Substitutions in an antibody Fv against a bacterial ThiS family protein

The Fv covers a patch of a bacterial ThiS family protein where aromatic side chains on the strands lie beside loops rich in arginine and aspartate.

Target sequence: MAHLHFTQQLARYLDVPTVDVDAPRLRAALDAAFAQQPRLRGYVLDEQGALRPNVVIFIDGVRCRERRVLDDALRPDSQVYILQALSGG

Starting Fv: VH: QVQLVQSGAEVKKPGASVKVSCKAFGYTFDDLGIHWVRQAPGQGLEWVGWIFPPLDITKYAQKFQGRVTMTRDTSISTAYMELSRLRSDDTAVYYCARSDPNPSSRGMDVWGQGTMVTVSS VL: DIQMTQSPSSVSASVGDRVTIACRASQDIGSWLNWYQQRPGKAPQLLIYAADTLQSGVPSRFSGSGSGTDFTLTINSLQPEDFATYYCQQAYTSSPTFGGGTKLEIK

Structure prediction before any mutation:
Amino acid sequence: MAHLHFTQQLARYLDVPTVDVDAPRLRAALDAAFAQQPRLRGYVLDEQGALRPNVVIFIDGVRCRERRVLDDALRPDSQVYILQALSGG
Amino acid sequence: QVQLVQSGAEVKKPGASVKVSCKAFGYTFDDLGIHWVRQAPGQGLEWVGWIFPPLDITKYAQKFQGRVTMTRDTSISTAYMELSRLRSDDTAVYYCARSDPNPSSRGMDVWGQGTMVTVSS
Amino acid sequence: DIQMTQSPSSVSASVGDRVTIACRASQDIGSWLNWYQQRPGKAPQLLIYAADTLQSGVPSRFSGSGSGTDFTLTINSLQPEDFATYYCQQAYTSSPTFGGGTKLEIK
Repeated sequence: MAHLHFTQQLARYLDVPTVDVDAPRLRAALDAAFAQQPRLRGYVLDEQGALRPNVVIFIDGVRCRERRVLDDALRPDSQVYILQALSGG
Repeated sequence: QVQLVQSGAEVKKPGASVKVSCKAFGYTFDDLGIHWVRQAPGQGLEWVGWIFPPLDITKYAQKFQGRVTMTRDTSISTAYMELSRLRSDDTAVYYCARSDPNPSSRGMDVWGQGTMVTVSS
Repeated sequence: DIQMTQSPSSVSASVGDRVTIACRASQDIGSWLNWYQQRPGKAPQLLIYAADTLQSGVPSRFSGSGSGTDFTLTINSLQPEDFATYYCQQAYTSSPTFGGGTKLEIK
């Protein structure tokens, strides 16, 4: 299963800071996580389904550069970090 | 261009520790992880571990758990590997290598020049 | 850990020859397999990733194939600079492992 880790700011809206999903691509993994924790979607994606400007995603220690299609491949044990710049509070 | 430059050769006695450095040039250090791979004389490649610099996340091969520590100083774009309680079979060239930014690879696209560590009495 | 077995351990060949190197994984790794070339006295260089995709700058005489557990590296029309050791590496888990290497020597 891929392990999606959210920043401390995002994690305060979750029961746990990590969401485990079974998906082969980044978008599918995010959609599965949003199905479990619906309030996260608006903090991660804009209305067009692209990453919000202040969101950075790393997959297995590699920064994701593509921000719209989100078709990055995942391994069965991928570690995905979803980081959001702090906005002061 | 993109380059990893390692510290110079080391000669150590059994029981000592060694710390090898790996300075990154030509890319954003915090964007990619750093692997460490060693090669004993005449032998193949052996993965030692990996560090993800921005979050200080590490993963070590089971064989090295308890003897290896990987750290970094992001202000100077440098990763470190320290191996303790050295023994003669730790004699090897130690390479650093960055995680390939290509999302389909999960490989090591740029390697340092290697650091020879010799452990002898 | 996933065991990676390379064969042969060495091969002698002449410039212009075609050479095939095999790599077998101890479990299904899909296409998560990389190949590296290491020239004598040099660091390894990434040659092929995702089983069959050439890294930028790699000559087209190199090709990779396979999926699951069985993979091959093929070098068509060997050149003098191709005499090196070749390693496969599984990228399926966060703990990568390498094959034992195949040394390609000039005949």

Numbering is sequential along each chain. Binder residues are marked VH or VL, and unmarked residues are the target's. At the start, CDR-H1 lies along G61 to R63, CDR-H2 covers F58 and Y81, CDR-H3 reaches D60, and VL meets the loop from A73 to D77. All structures and effects come from comparing computer-predicted complexes, and none is measured. Each step is judged against the incumbent, the best design so far.

Step 1. VH S99→D replaces a CDR-H3 serine that only grazes V62. Predicted binding is improved, and the variant becomes the incumbent. The aspartate rests more fully against V62. It forms no salt bridge, though its charge may suit this arginine-bearing loop.

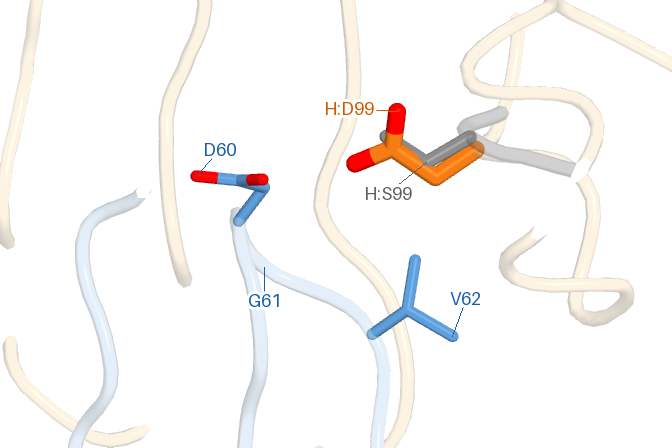
VH S99→D is shown with the old side chain gray, the new one orange, and target D60, G61 and V62 blue. These views use one predicted model apiece and draw its polar contacts as dashes; the text counts only contacts that most of the models share.

Step 2. VL Y92→D exchanges a CDR-L3 ring lying against P76 for a short acid. Predicted binding is greatly reduced, and the Fv cannot be placed reliably. Aspartate probably covers the proline poorly and may be repelled by D77.

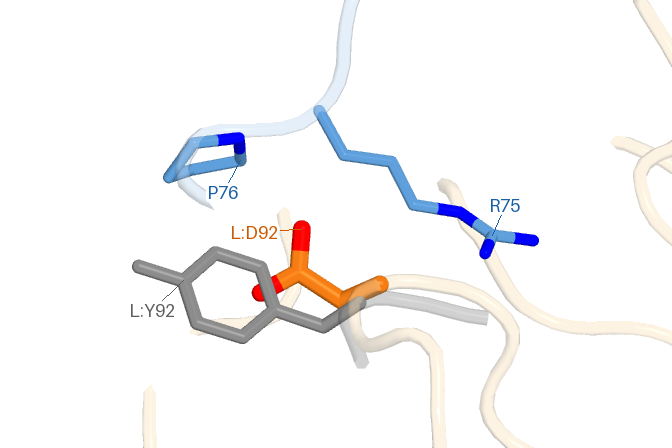
VL Y92→D is shown beside target R75 and P76.

Step 3. VH D31→A + VL W32→F + VL T93→E + VL S94→L alters both chains. VH D31 forms salt bridges with R63 and R65, VL W32 covers A73 and R75, the VL T93 backbone hydrogen-bonds to R75, and VL S94 skims R75 and D77. The set is predicted to be harmful. The Fv docks differently, with VH A31 near Q9, VL F32 against R63 and R65, VL E93 brushing F58 and G61, and VL L94 on F58, G61 and Y81. Losing the salt bridges may help release the original pose.

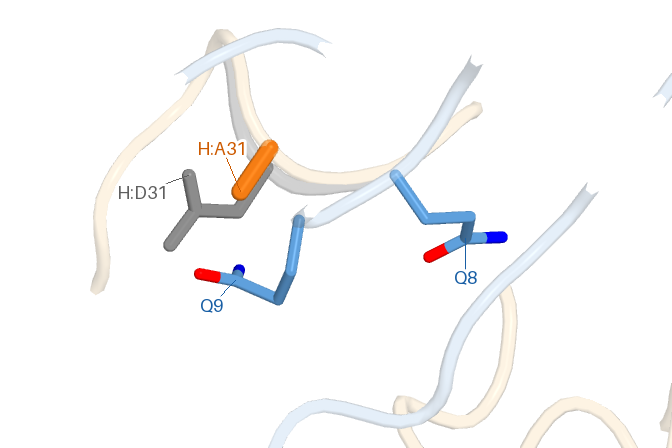
VH D31→A is shown near target Q8 and Q9, with the old binder laid onto the new pose.

Step 4. VH L55→W enlarges a CDR-H2 residue resting on Y81. This is predicted to be very harmful. No dependable pose emerges, perhaps because the indole is too bulky for the space leucine fills.

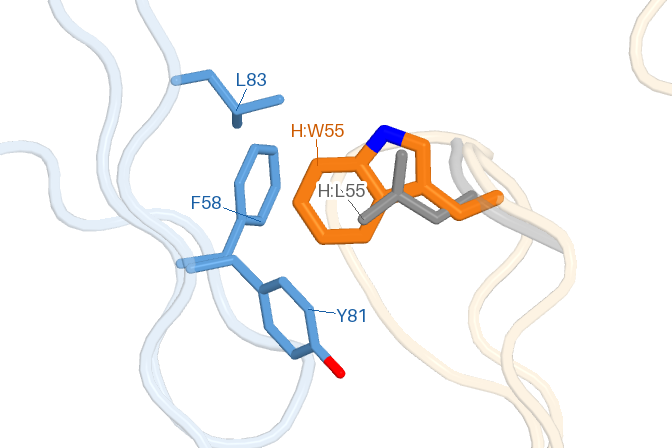
VH L55→W is shown with target F58, Y81 and L83.

Step 5. VL T93→S removes a methyl group from a residue whose backbone hydrogen-bonds to R75. Predicted binding is essentially unchanged, and the incumbent keeps threonine. Serine makes the same backbone bond, which likely explains the tolerance.

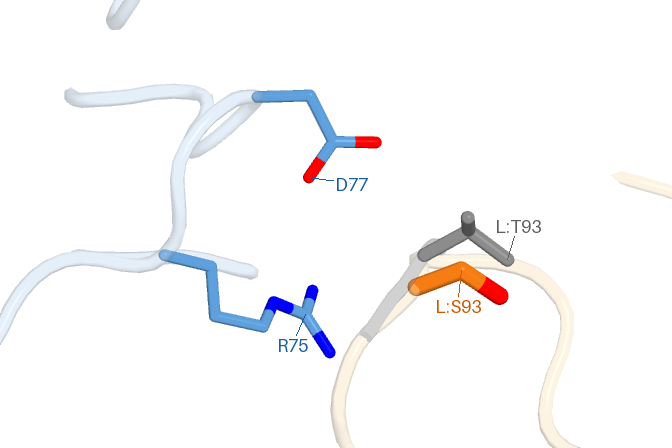
VL T93→S is shown with target R75 and D77.

Step 6. VL W32→Y swaps the CDR-L1 indole covering A73 and R75 for a phenol. Predicted binding is reduced. Tyrosine keeps only R75, and VH R106 sits less closely against D60, although VH F52 gains Y81. The broader ring probably spans this loop better.

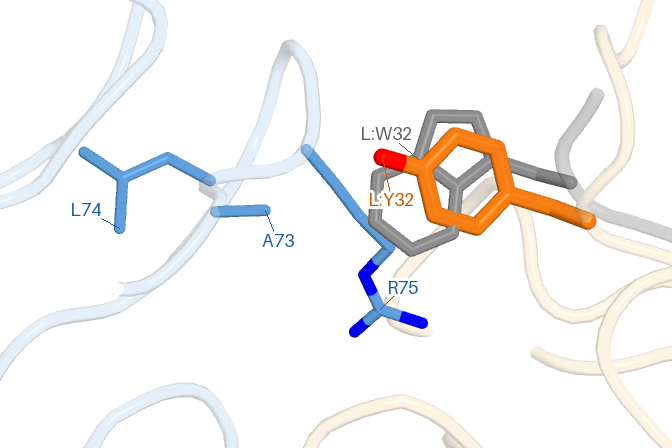
VL W32→Y is shown against target A73, L74 and R75.

Step 7. VH D31→A, now alone, removes the acid that pairs with R63 and R65 at a position that also bonds backbone to backbone with R63. Predicted binding is sharply reduced, leaving the pose uncertain. Alanine could in principle keep the backbone bond, so the loss likely lies in the side chain's charge and packing.

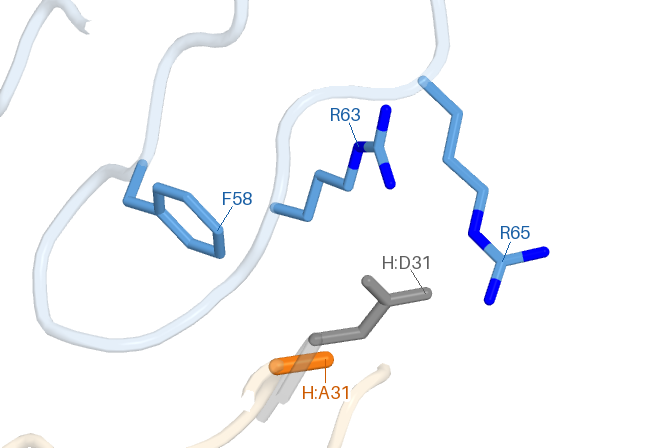
VH D31→A is shown with target F58, R63 and R65.

Step 8. VH D99→I puts a branched hydrocarbon where aspartate touches V62. The substitution is predicted to be harmful. Isoleucine also lies against V62, so the contacts do not explain the difference, though charge or shape might.

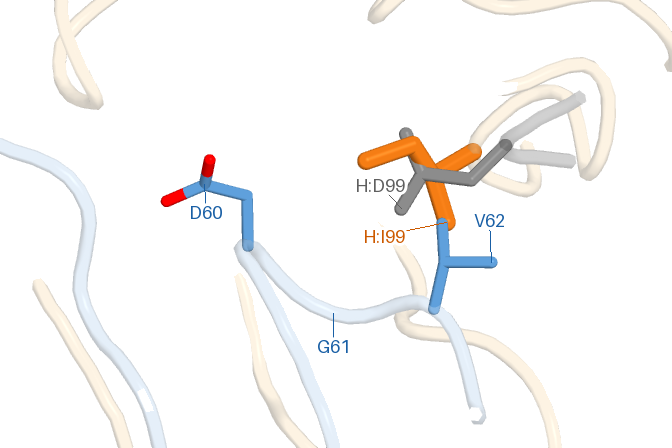
VH D99→I is shown beside target D60, G61 and V62.

Step 9. VH P54→L replaces a CDR-H2 proline touching F58. It is predicted to be helpful and joins the incumbent. Leucine keeps the same partner, while VH R106 loses close packing with D60 but retains its salt bridge. A longer, more flexible side chain may fit the phenyl ring better.

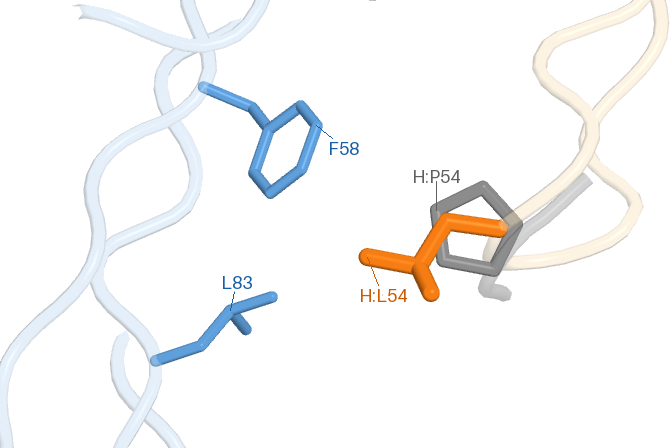
VH P54→L is shown with target F58 and L83.

Step 10. The substitutions are VH D30→L + VH D56→G + VL A91→V + VL Y92→R. Beforehand, VH D30 grazes F58, VH D56 has no lasting partner, the VL A91 backbone bonds to R75, and VL Y92 covers P76. Predicted binding is improved, and all four are carried forward. Their contacts stay the same, while VH F52 gains Y81. Removing acids and adding an arginine may shift the electrostatics favorably, but no single substitution can be credited.

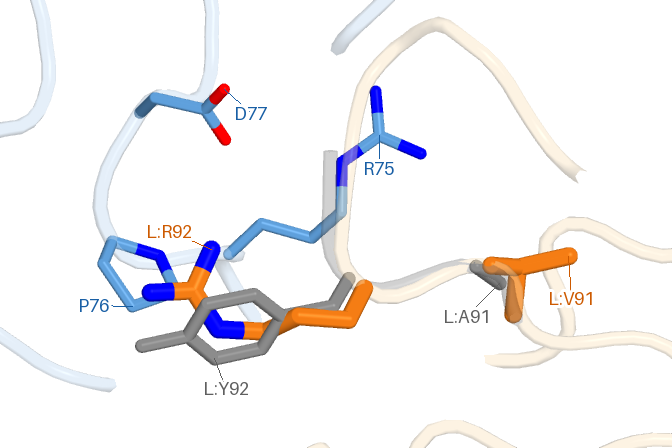
VL A91→V + VL Y92→R is shown with target R75, P76 and D77.

Step 11. VH D31→A + VH P103→A + VH S104→K + VL R92→Y changes, respectively, the partner of R63 and R65, a proline against I59 and V62, a serine bonded to the A73 backbone, and the cover of P76. Predicted binding is greatly reduced. Both alanines make only glancing contacts and the lysine finds no stable partner, though tyrosine keeps P76. VH D31→A could suffice to explain this, given step 7, but the others may contribute.

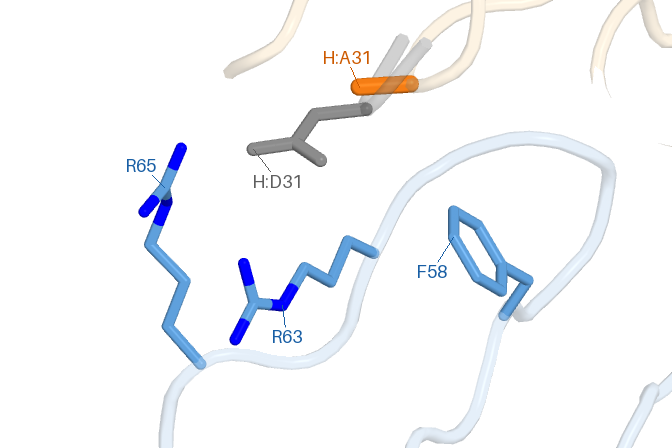
VH D31→A is shown near target F58, R63 and R65.

Step 12. VH L54→P + VH R106→T + VL V91→A + VL R92→Y restores the starting residues facing F58, R75 and P76, and removes an arginine that pairs with D60 and hydrogen-bonds to S78 and the A73 backbone. The combination is predicted to be harmful. The restored residues keep their partners, but VH T106 holds none, and VH P103, VH S104 and VL W32 lose contacts too. Threonine is probably too short, although the reversions also undo earlier gains.

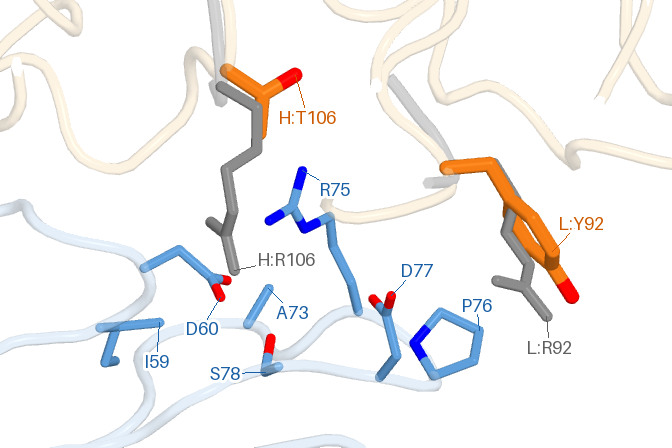
VH R106→T + VL R92→Y is shown with target D60, A73, R75, P76 and S78.

Step 13. VH L30→F + VH D99→F + VH S104→T + VL R92→I replaces residues that respectively skim F58, touch V62, bond to the A73 backbone and cover P76. Predicted binding is strongly reduced. The phenylalanines keep the old partners, and isoleucine holds P76 while adding a backbone bond to R75. Threonine loses A73, however, and the VH P103 contact with V62 and VH R106 bond to S78 disappear. Extra bulk may distort CDR-H3.

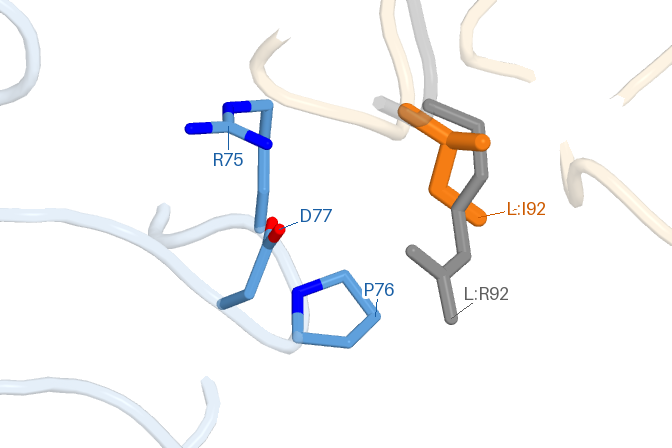
VL R92→I is shown with target R75, P76 and D77.

Step 14. VH R106→Y + VL W32→Y + VL V91→S + VL R92→Y alters the salt-bridge partner of D60 and the VL residues lining A73 to P76. Together they are predicted to be harmful. VH Y106 hydrogen-bonds to D60 and A73, while VL Y32 bonds to the L74 backbone but lies against only R75. VL S91 and VL Y92 preserve the old contacts. The lost charge pair and the smaller ring seen in step 6 are plausible causes.

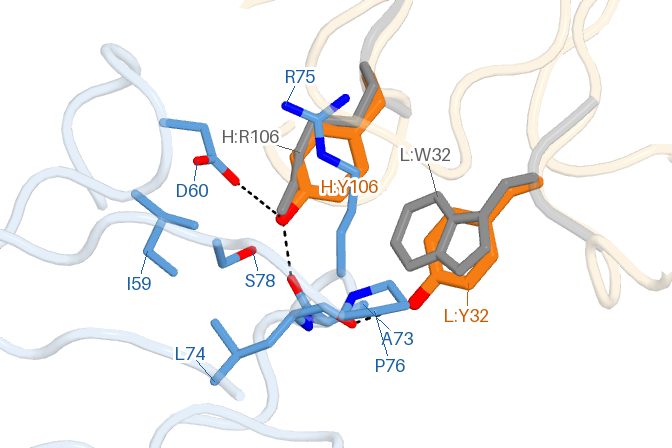
VH R106→Y + VL W32→Y is shown with target D60, A73, L74 and R75.

Step 15. VH D31→W + VH P101→E + VH R106→Y + VL T93→D replaces the acid facing R63 and R65, a proline brushing V62 and R63, the arginine facing D60, and a backbone partner of R75. Predicted binding is reduced. Tryptophan keeps the packing and backbone bond with R63, glutamate pairs with R65, tyrosine hydrogen-bonds to D60 and S78, and aspartate retains the R75 bond. The new salt bridge may only partly offset those lost.

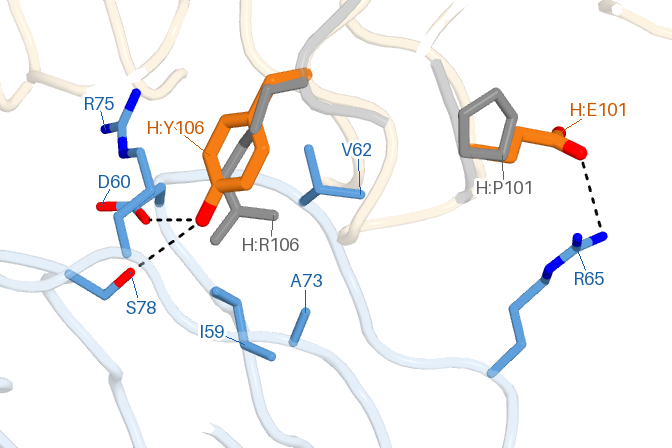
VH P101→E + VH R106→Y is shown with target D60, R65, R75 and S78.

Step 16. The set is VH D31→Y + VH G33→L + VH D100→Y + VL S94→E. VH D31 holds R63 and R65, VH G33 bonds backbone to backbone with G61, VH D100 grazes V62, and VL S94 skims R75 and D77. It is predicted to be very harmful, and no trustworthy placement results. Lost salt bridges and crowding near G61 are possible reasons that this step cannot separate.

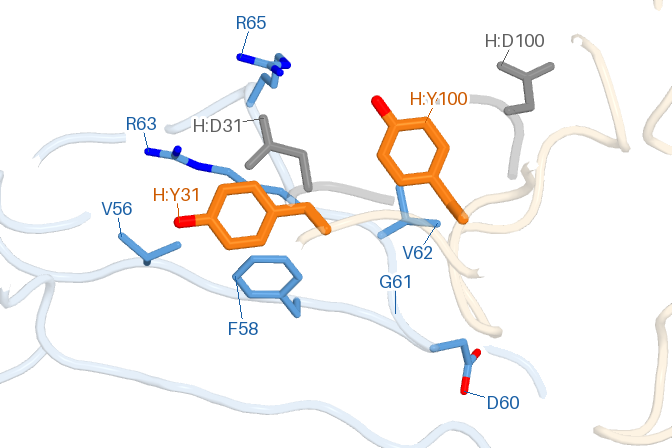
VH D31→Y + VH D100→Y is shown near target F58, V62, R63 and R65, with the variant laid onto the earlier design's pose.

The best design is the incumbent from step 10, carrying VH D30→L + VH P54→L + VH D56→G + VH S99→D + VL A91→V + VL Y92→R. Its interface is modelled with confidence, and predicted binding is greatly improved over the start.

Final Fv: VH: QVQLVQSGAEVKKPGASVKVSCKAFGYTFLDLGIHWVRQAPGQGLEWVGWIFPLLGITKYAQKFQGRVTMTRDTSISTAYMELSRLRSDDTAVYYCARDDPNPSSRGMDVWGQGTMVTVSS VL: DIQMTQSPSSVSASVGDRVTIACRASQDIGSWLNWYQQRPGKAPQLLIYAADTLQSGVPSRFSGSGSGTDFTLTINSLQPEDFATYYCQQVRTSSPTFGGGTKLEIK

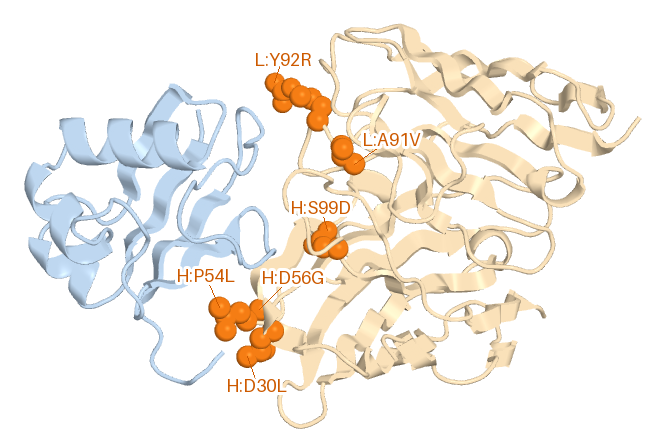
The final complex is shown with the target pale blue, the binder pale orange, and side chains that differ from the start as orange spheres.

The predictions favor a binder that matches the target's loop charges and covers its aromatic patch. On the loops, that means aspartate at VH 31 facing R63 and R65, aspartate at VH 99 beside V62, and tryptophan at VL 32 across A73 to R75. Arginine at VH 106 for D60, serine at VH 104 and glycine at VH 33 also appear worth keeping, though they are tested only in combinations. Over F58 and Y81, leucines at VH 54 and VH 55 are favored alongside VH F52. P76 seems to suit a long side chain at VL 92, such as arginine or tyrosine, while VL 91 and VL 93 engage R75 through their backbones. The predictions argue against alanine at VH 31, tryptophan at VH 55, a hydrophobic residue at VH 99, tyrosine at VL 32 and a short acid at VL 92.